# Nanobody variants against an MPN domain-containing protein

The target was an MPN domain-containing protein from Gracilibacillus.

Target sequence, possibly one domain of the protein: MEKIITLPNNIYQTLIAEGERQLPYEACGLLAGFQQQVTSFWSLQNQVKSSSRFYVPKEIVTSTVEKIQNRKEQVLAIFHTHPSTKPVPSHFDLKHHPDDEVDMVILSHKYALPQIKWYQIRHNTYTTCKLVIIND

Starting nanobody (VHH), numbered sequentially along the chain: QWQLVESGGGLVQAGGSLRLSCTASGFVGRILVMGWYRQTAGNEREWVAFISYDGDAEYADSVKGRFTISRDNAKNTVYLQMNSLKPEDTAVYYCAARPEDAKRLSWGQGTPVTVSS

The predicted pose of the binder on its target:
Amino acid sequence: MEKIITLPNNIYQTLIAEGERQLPYEACGLLAGFQQQVTSFWSLQNQVKSSSRFYVPKEIVTSTVEKIQNRKEQVLAIFHTHPSTKPVPSHFDLKHHPDDEVDMVILSHKYALPQIKWYQIRHNTYTTCKLVIIND
Amino acid sequence: QWQLVESGGGLVQAGGSLRLSCTASGFVGRILVMGWYRQTAGNEREWVAFISYDGDAEYADSVKGRFTISRDNAKNTVYLQMNSLKPEDTAVYYCAARPEDAKRLSWGQGTPVTVSS
Repeated sequence: MEKIITLPNNIYQTLIAEGERQLPYEACGLLAGFQQQVTSFWSLQNQVKSSSRFYVPKEIVTSTVEKIQNRKEQVLAIFHTHPSTKPVPSHFDLKHHPDDEVDMVILSHKYALPQIKWYQIRHNTYTTCKLVIIND
Repeated sequence: QWQLVESGGGLVQAGGSLRLSCTASGFVGRILVMGWYRQTAGNEREWVAFISYDGDAEYADSVKGRFTISRDNAKNTVYLQMNSLKPEDTAVYYCAARPEDAKRLSWGQGTPVTVSS
């Protein structure tokens, strides 16, 4: 059965804007909510000026996760951008994905109309989820 | 009101060279990223190259080694030196830039480049 994720349009527009703000480098953050419904985005400052990787110190990630949990939300996915490549996980993305219980979201600026994909990650493999952008 | 003004497009034979330029005319301040997209017939506008204020450059694989992006921060101008041009480089080339305080990219009108075989 295909996993269907709902993403509010205002959050989707925030992801695009954050990705553009960080060009030519990768942007990153966390998407949070309930089950399959995104309710918030948490931008994280990428510590590496790179178009192909990102890094955030563990204490910042931990602090952010605590804020999410205090709101009674769950971390649903780790978000990052591909400034120059398709929104497909690289080998490095898969190898460094920290938790199979957390999904991966990639937004690509390869094309002027950005492309976004939501993936479940299973031991160095990935499955595309259906992403539905909803109006508030 | 400021705008991105492109120049340098035209017709060139395969193997030839062109230099595109784009100036943020009427803009006061820093532009953190400048670059180029291109659109070929029947396709979406696709990324070619970007350069940060600090000079860090990134290129699409299809142009690496042939194209060089550079910028003059004092003039808020970005350049694209296109060498060893191929017919598949034929496109309308669009300047893109994001000022320091802006959330989104701004776009130029586009400059046509035709590479004949």

All structures and binding outcomes described here were predicted by computation, and none was measured in an experiment.

## CDR2 and CDR3 around target Glu20 to Tyr25

The first candidate carried F50N in the binder's CDR2, where the ring of Phe50 had rested against target Leu23. By the model, it was less likely to bind than the starting design, which remained the running best. The variant could not be placed reliably on the target, so the contacts of Asn50 were unknown. A small polar amide was probably a poor replacement for a broad hydrophobic ring, whether in covering the target leucine or in supporting nearby binder side chains.

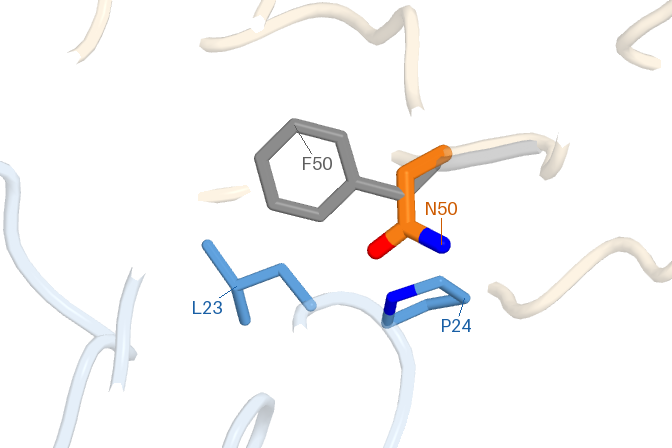
F50N laid onto the earlier design's pose, with the old side chain in gray, the new one in orange, and target Leu23 and Pro24 in blue. Throughout, dashed lines are the polar contacts of just the one model drawn; the discussion ignores those that don't recur across predictions.

In CDR3, L105Y replaced a leucine that lay against target Glu20 and hydrogen bonded to it through the binder backbone. The substitution was predicted to impair binding and was dropped. Again, no dependable pose emerged. Tyrosine has the same backbone groups as leucine, so the likelier difficulty was the fit of its long, rigid side chain in a space that suited leucine's shape.

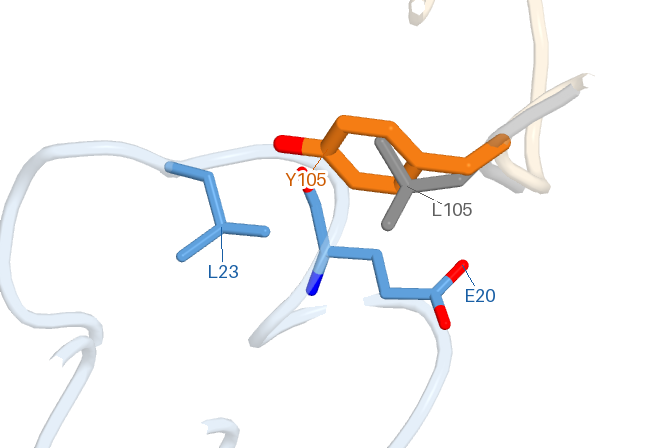
L105Y laid onto the earlier design's pose, beside target Glu20 and Leu23.

Back in CDR2, S52P replaced a serine that touched target Pro24 and hydrogen bonded to target Tyr25. The model rated this candidate far more likely to bind, and it became the running best.

Pro52 kept the contact with target Pro24 but gave up the hydrogen bond. The binder's framework residue Trp47 gained contacts with target Leu23, Pro24 and Pro83. Meanwhile, binder Val33 and Phe50 drew away from target Leu23, and binder Asp54 lost its salt bridge to target Lys49. Proline is compact and restricts the backbone, so in this sequence it may have held CDR2 in a shape that let the tryptophan settle onto a nonpolar patch of the target.

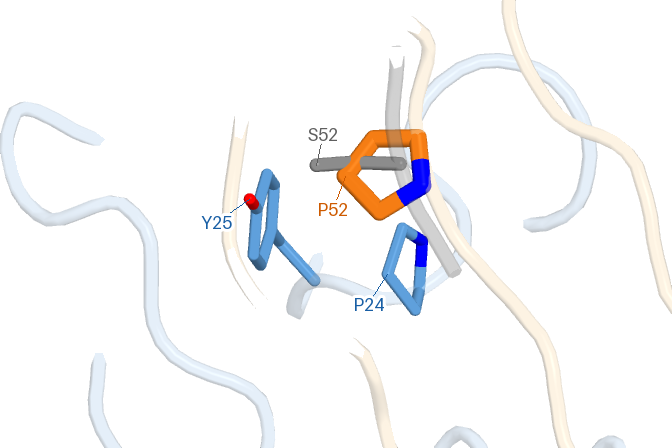
S52P with target Pro24 and Tyr25.

## CDR3 along the target helix, and the neighboring loops

One candidate combined Y59V in CDR2 with R104H in CDR3. Tyr59 had only grazed target Ser84, whereas Arg104 had lain against Ala17 and Glu20 of the target helix and formed a salt bridge with the glutamate. Together the substitutions were predicted to impair binding, and neither was kept.

Val59 made no lasting target contact. His104 still touched target Ala17 but offered Glu20 a hydrogen bond in place of the salt bridge. Binder Trp47 lost target Leu23, Pro24 and Pro83, although binder Phe50 and Lys103 gained contacts with Leu23 and Ala17, respectively. Histidine is shorter than arginine and usually uncharged, so weaker charge pairing was a plausible cause, but its effect could not be separated from that of Y59V.

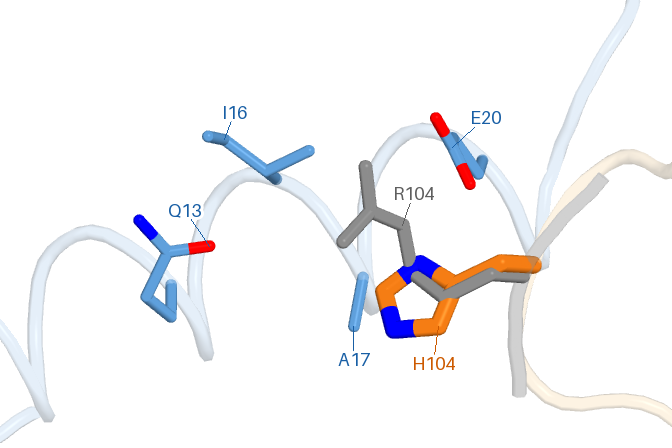
R104H with target Gln13, Ile16, Ala17 and Glu20.

Another pair joined G29S in CDR1 with K103R in CDR3. Gly29 had no consistent contact with the target, and Lys103 only brushed target Ala17 and Glu20. This candidate was more likely to bind, by the model, and both substitutions joined S52P in the running best. Ser29 stayed clear of the target, while Arg103 settled against target Ala17. Arginine's broad guanidinium group may have covered the helix better, though serine could also have helped by limiting the flexibility of CDR1. Neither substitution was tested alone.

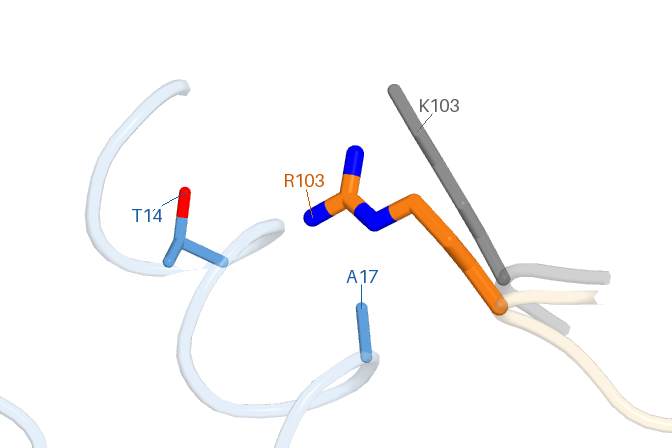
K103R with target Thr14 and Ala17.

P52K exchanged the CDR2 proline, which sat against target Pro24, for lysine. Predicted binding was greatly impaired, so the proline stayed. The model found no trustworthy arrangement for this complex. A long, flexible, charged side chain may have been hard to accommodate where the compact serine and proline had both fitted.

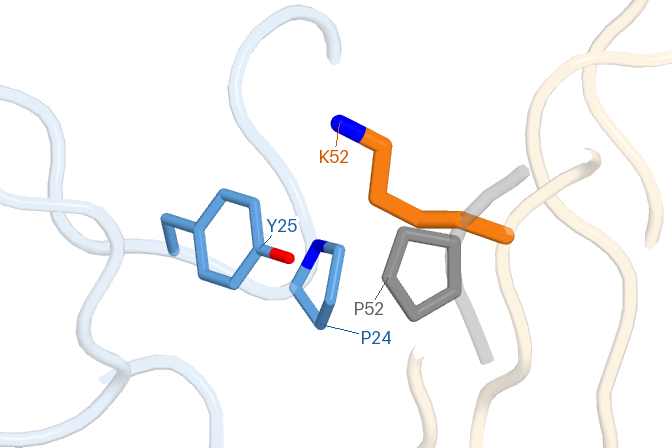
P52K with target Pro24 and Tyr25.

V33F in CDR1 came together with R98H in CDR3. In the running best, Val33 made only glancing contact with target Leu23 and Pro24. Arg98 leaned on target Arg21 and hydrogen bonded to the backbone of both Glu20 and Arg21. The model judged the candidate far less likely to bind, and it was set aside.

Phe33 reached target Leu23, and His98 touched target Glu20 and Arg21 without the backbone hydrogen bonds. Binder Phe50 gained target Pro24, but binder Tyr37, Glu46 and Trp47 lost close contact with target Tyr111, Lys110 and Leu23, respectively. The end of a helix exposes carbonyl oxygens that favor a long, positive side chain, a role histidine probably filled poorly. The bulky phenylalanine might equally have shifted the binder, so neither substitution could take the blame alone.

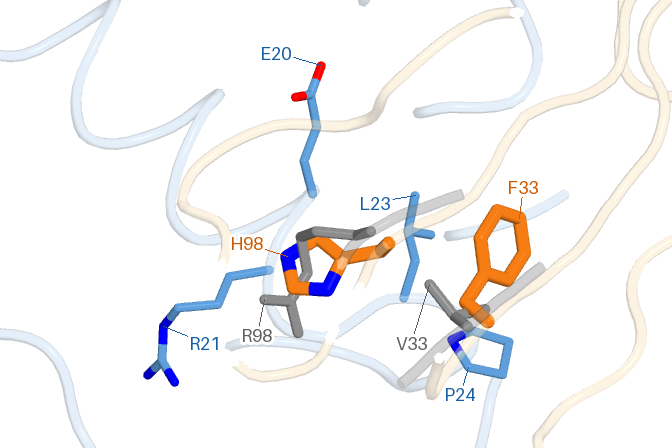
R98H and V33F with target Glu20, Arg21, Leu23 and Pro24.

## CDR1 at the edge of the interface

L32S placed a small polar residue at a CDR1 position where leucine had made no sustained contact with the target. It was predicted to improve binding and was carried into the running best. Ser32 made no sustained contact either, so the contacts did not explain the gain. An indirect effect on the shape of the loop was one possibility.

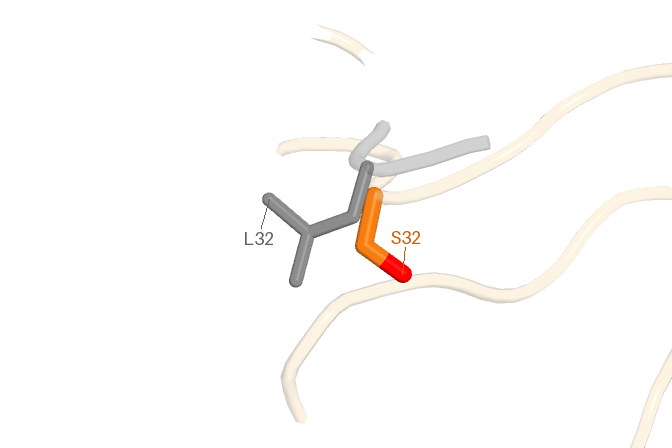
L32S, with no target residue close enough to be drawn.

Next door, V33I lengthened a valine that now rested on target Leu23. By the model, the candidate was less likely to bind, and Val33 was retained. Ile33 touched both Leu23 and Pro24 of the target, so reaching more of the surface did not amount to a better fit. Space here may have been limited, an inference also consistent with the earlier candidate containing Phe33.

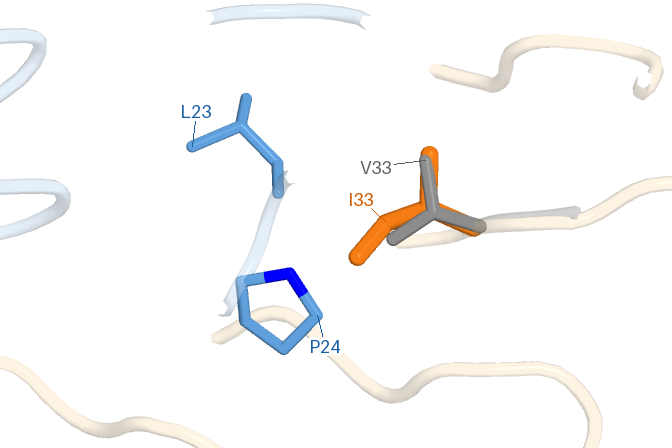
V33I with target Leu23 and Pro24.

## CDR2 against the target loops, and CDR3 at the helix end

E58L removed a CDR2 glutamate that nestled against target Ser51 and Ser84 and hydrogen bonded to both. The substitution was predicted to impair binding and was not kept.

Leu58 touched target Pro24 and Ser51, but its side chain could form no hydrogen bonds. Nearby contacts were redistributed: binder Val33 gained target Pro24, and binder Phe50 gained target Leu23 and Pro24, both of which binder Trp47 lost. Binder Tyr37 also lost target Tyr111. The new nonpolar contacts apparently did not make up for a carboxylate able to link two target serines.

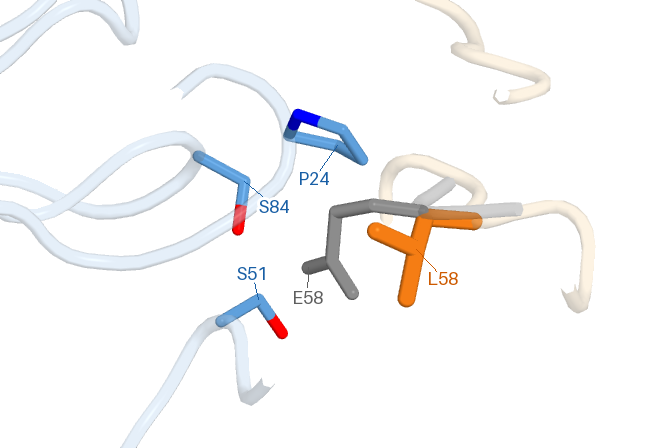
E58L with target Pro24, Ser51 and Ser84.

G55M added a side chain to CDR2 where glycine had only skimmed target Tyr25. The model made this candidate far less likely to bind, leaving the running best unchanged. Met55 lay against target Tyr25 and Lys49, and binder Glu44 gained target Leu113, but binder Glu58 lost its hold on target Ser84, including the hydrogen bond. Glycine can adopt backbone angles that strain other residues, so replacing it may have distorted the CDR2 turn.

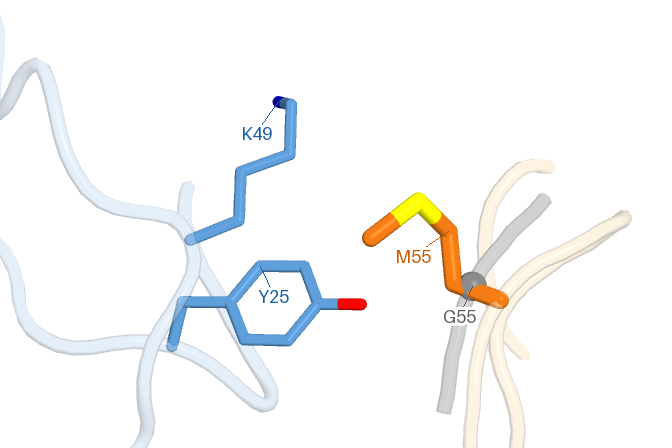
G55M with target Tyr25 and Lys49.

L105V shortened the CDR3 leucine that touched target Glu20 and hydrogen bonded to it through the backbone. Binding was predicted to be impaired, so leucine stayed. Val105 preserved both interactions, which left no clear explanation in the contacts. Valine branches closer to the backbone and may have filled the space less well. Together with L105Y, this suggested a preference for leucine's particular size and shape.

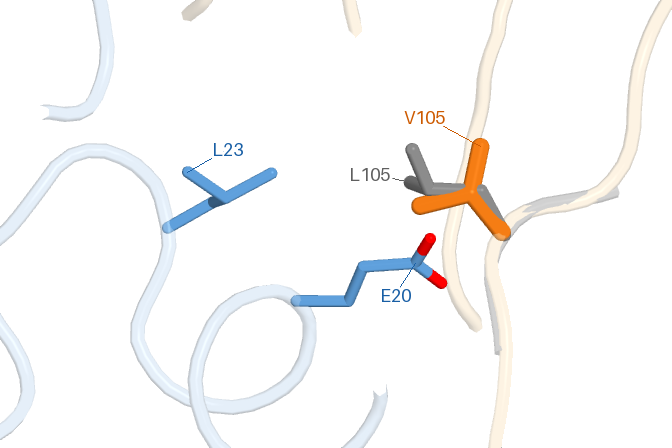
L105V with target Glu20 and Leu23.

With G55L, leucine took the place of the CDR2 glycine at the fringe of target Tyr25. This candidate was far less likely to bind, by the model, and was discarded. Like methionine, Leu55 reached target Tyr25 and Lys49. This time binder Trp47 lost target Leu23, Pro24 and Pro83, while binder Phe50 gained Leu23. Two different side chains had thus added local contacts while disturbing others, which supported the idea that the turn needed glycine's small size or backbone freedom.

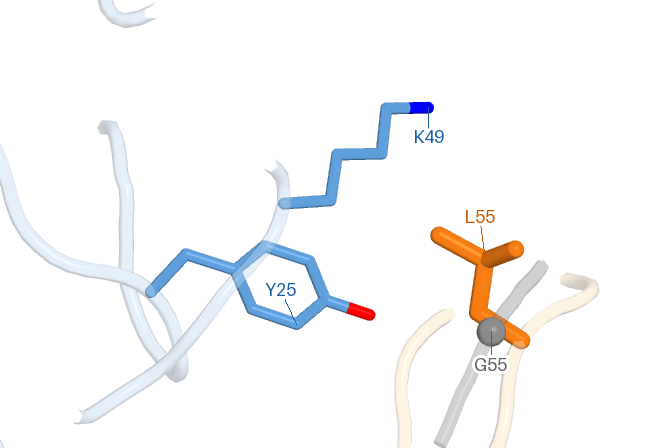
G55L with target Tyr25 and Lys49.

E58D was paired with L105M. Glu58 had hydrogen bonded to target Ser51 and Ser84, and Leu105 had met target Glu20 through close contact and a backbone hydrogen bond. The pair was predicted to impair binding severely, and neither substitution went forward. Asp58 kept only the hydrogen bond to target Ser51, whereas Met105 retained both interactions with target Glu20. Aspartate has glutamate's charge but is one carbon shorter, and probably could not span the two serines. Methionine may also have contributed, since L105V had fared worse with its contacts intact.

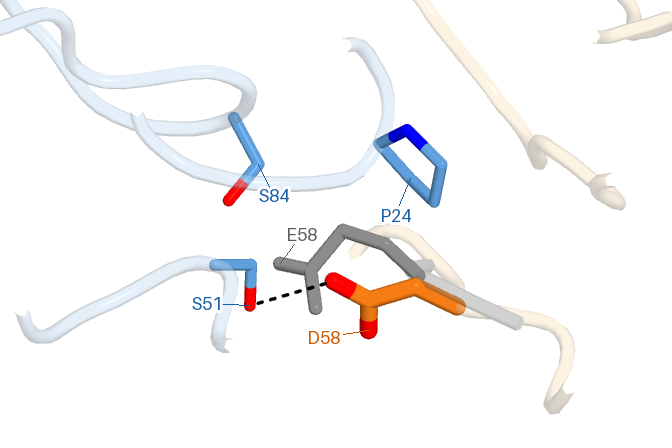
E58D with target Pro24, Ser51 and Ser84.

Another candidate combined P52S with R98K. Pro52 had rested on target Pro24, while Arg98 had touched target Arg21 and hydrogen bonded to the target backbone at Glu20 and Arg21. The model found it about as likely to bind as the running best, which stayed in place.

Ser52 touched target Pro24 and Tyr25 and hydrogen bonded to the tyrosine, as did binder Asp56. Binder Asp54 regained its salt bridge to target Lys49, and binder Trp47 added target His109. Lys98 lay against target Glu20 and Arg21 without arginine's hydrogen bonds. Given the large predicted gain from S52P, reversing it might have been expected to cost more. Lysine may have compensated, or the substitutions adopted since may have made proline less important.

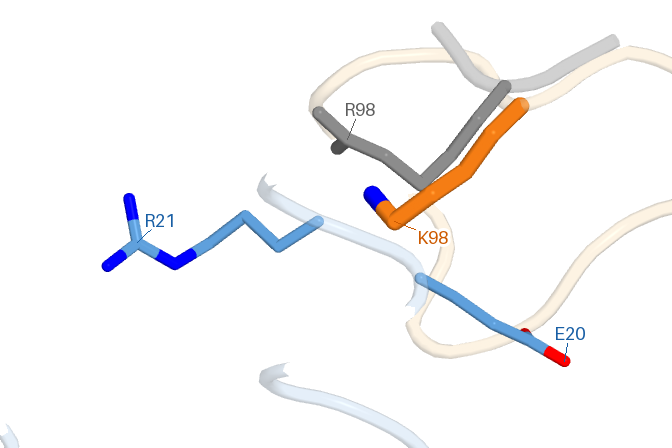
R98K with target Glu20 and Arg21.

## The whole interface

The best design overall carried G29S, L32S, S52P and K103R. By the model, it was far more likely to bind than the starting design, and its interface was predicted with confidence.

Final sequence: QWQLVESGGGLVQAGGSLRLSCTASGFVSRISVMGWYRQTAGNEREWVAFIPYDGDAEYADSVKGRFTISRDNAKNTVYLQMNSLKPEDTAVYYCAARPEDARRLSWGQGTPVTVSS

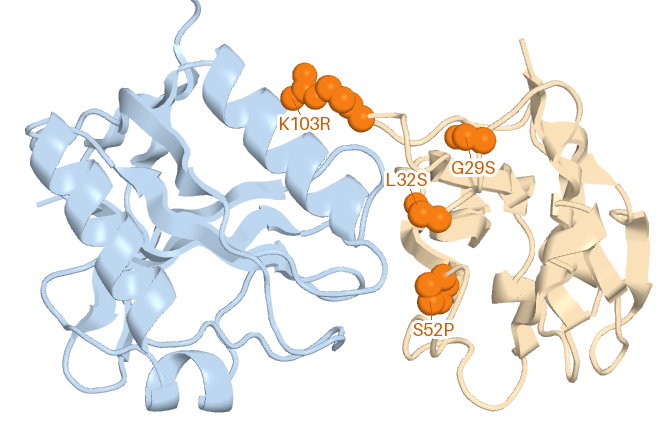
The whole final complex, with the target in pale blue, the binder in pale orange, and the side chains that differ from the start as orange spheres.

The predictions favored a binder that used its framework as well as its loops. Binder Trp47 covered target Leu23, Pro24, Pro83, Ser84 and Lys110, and binder Glu46 formed a salt bridge with that lysine. Binder Tyr37, Arg45 and Trp47 hydrogen bonded to the backbone of the target loop from His109 to Ala112, with binder Glu44 and Trp107 lying alongside. These framework positions were never varied, so their importance was inferred from the modelled structure.

In CDR2, the predictions favored a compact residue at 52, either proline or, in one combination with Lys98, serine. They also favored glycine at 55, a glutamate at 58 long enough to reach target Ser51 and Ser84, and, in the starting design, phenylalanine over asparagine at 50. In CDR3, they favored leucine at 105 and long, positive side chains at 98, 103 and 104 along the target helix, although the evidence for those three came only from paired substitutions. In CDR1, they preferred serine to leucine at 32 and a modest valine at 33.

The changes to avoid, by the model, were added bulk at binder positions 33 and 55, lysine at 52, a nonpolar or probably a shorter residue at 58, tyrosine or valine at 105, and possibly histidine at 98 or 104. Extra hydrophobic contact was not favored when it came at the expense of the contacts made by binder Trp47 or Glu58.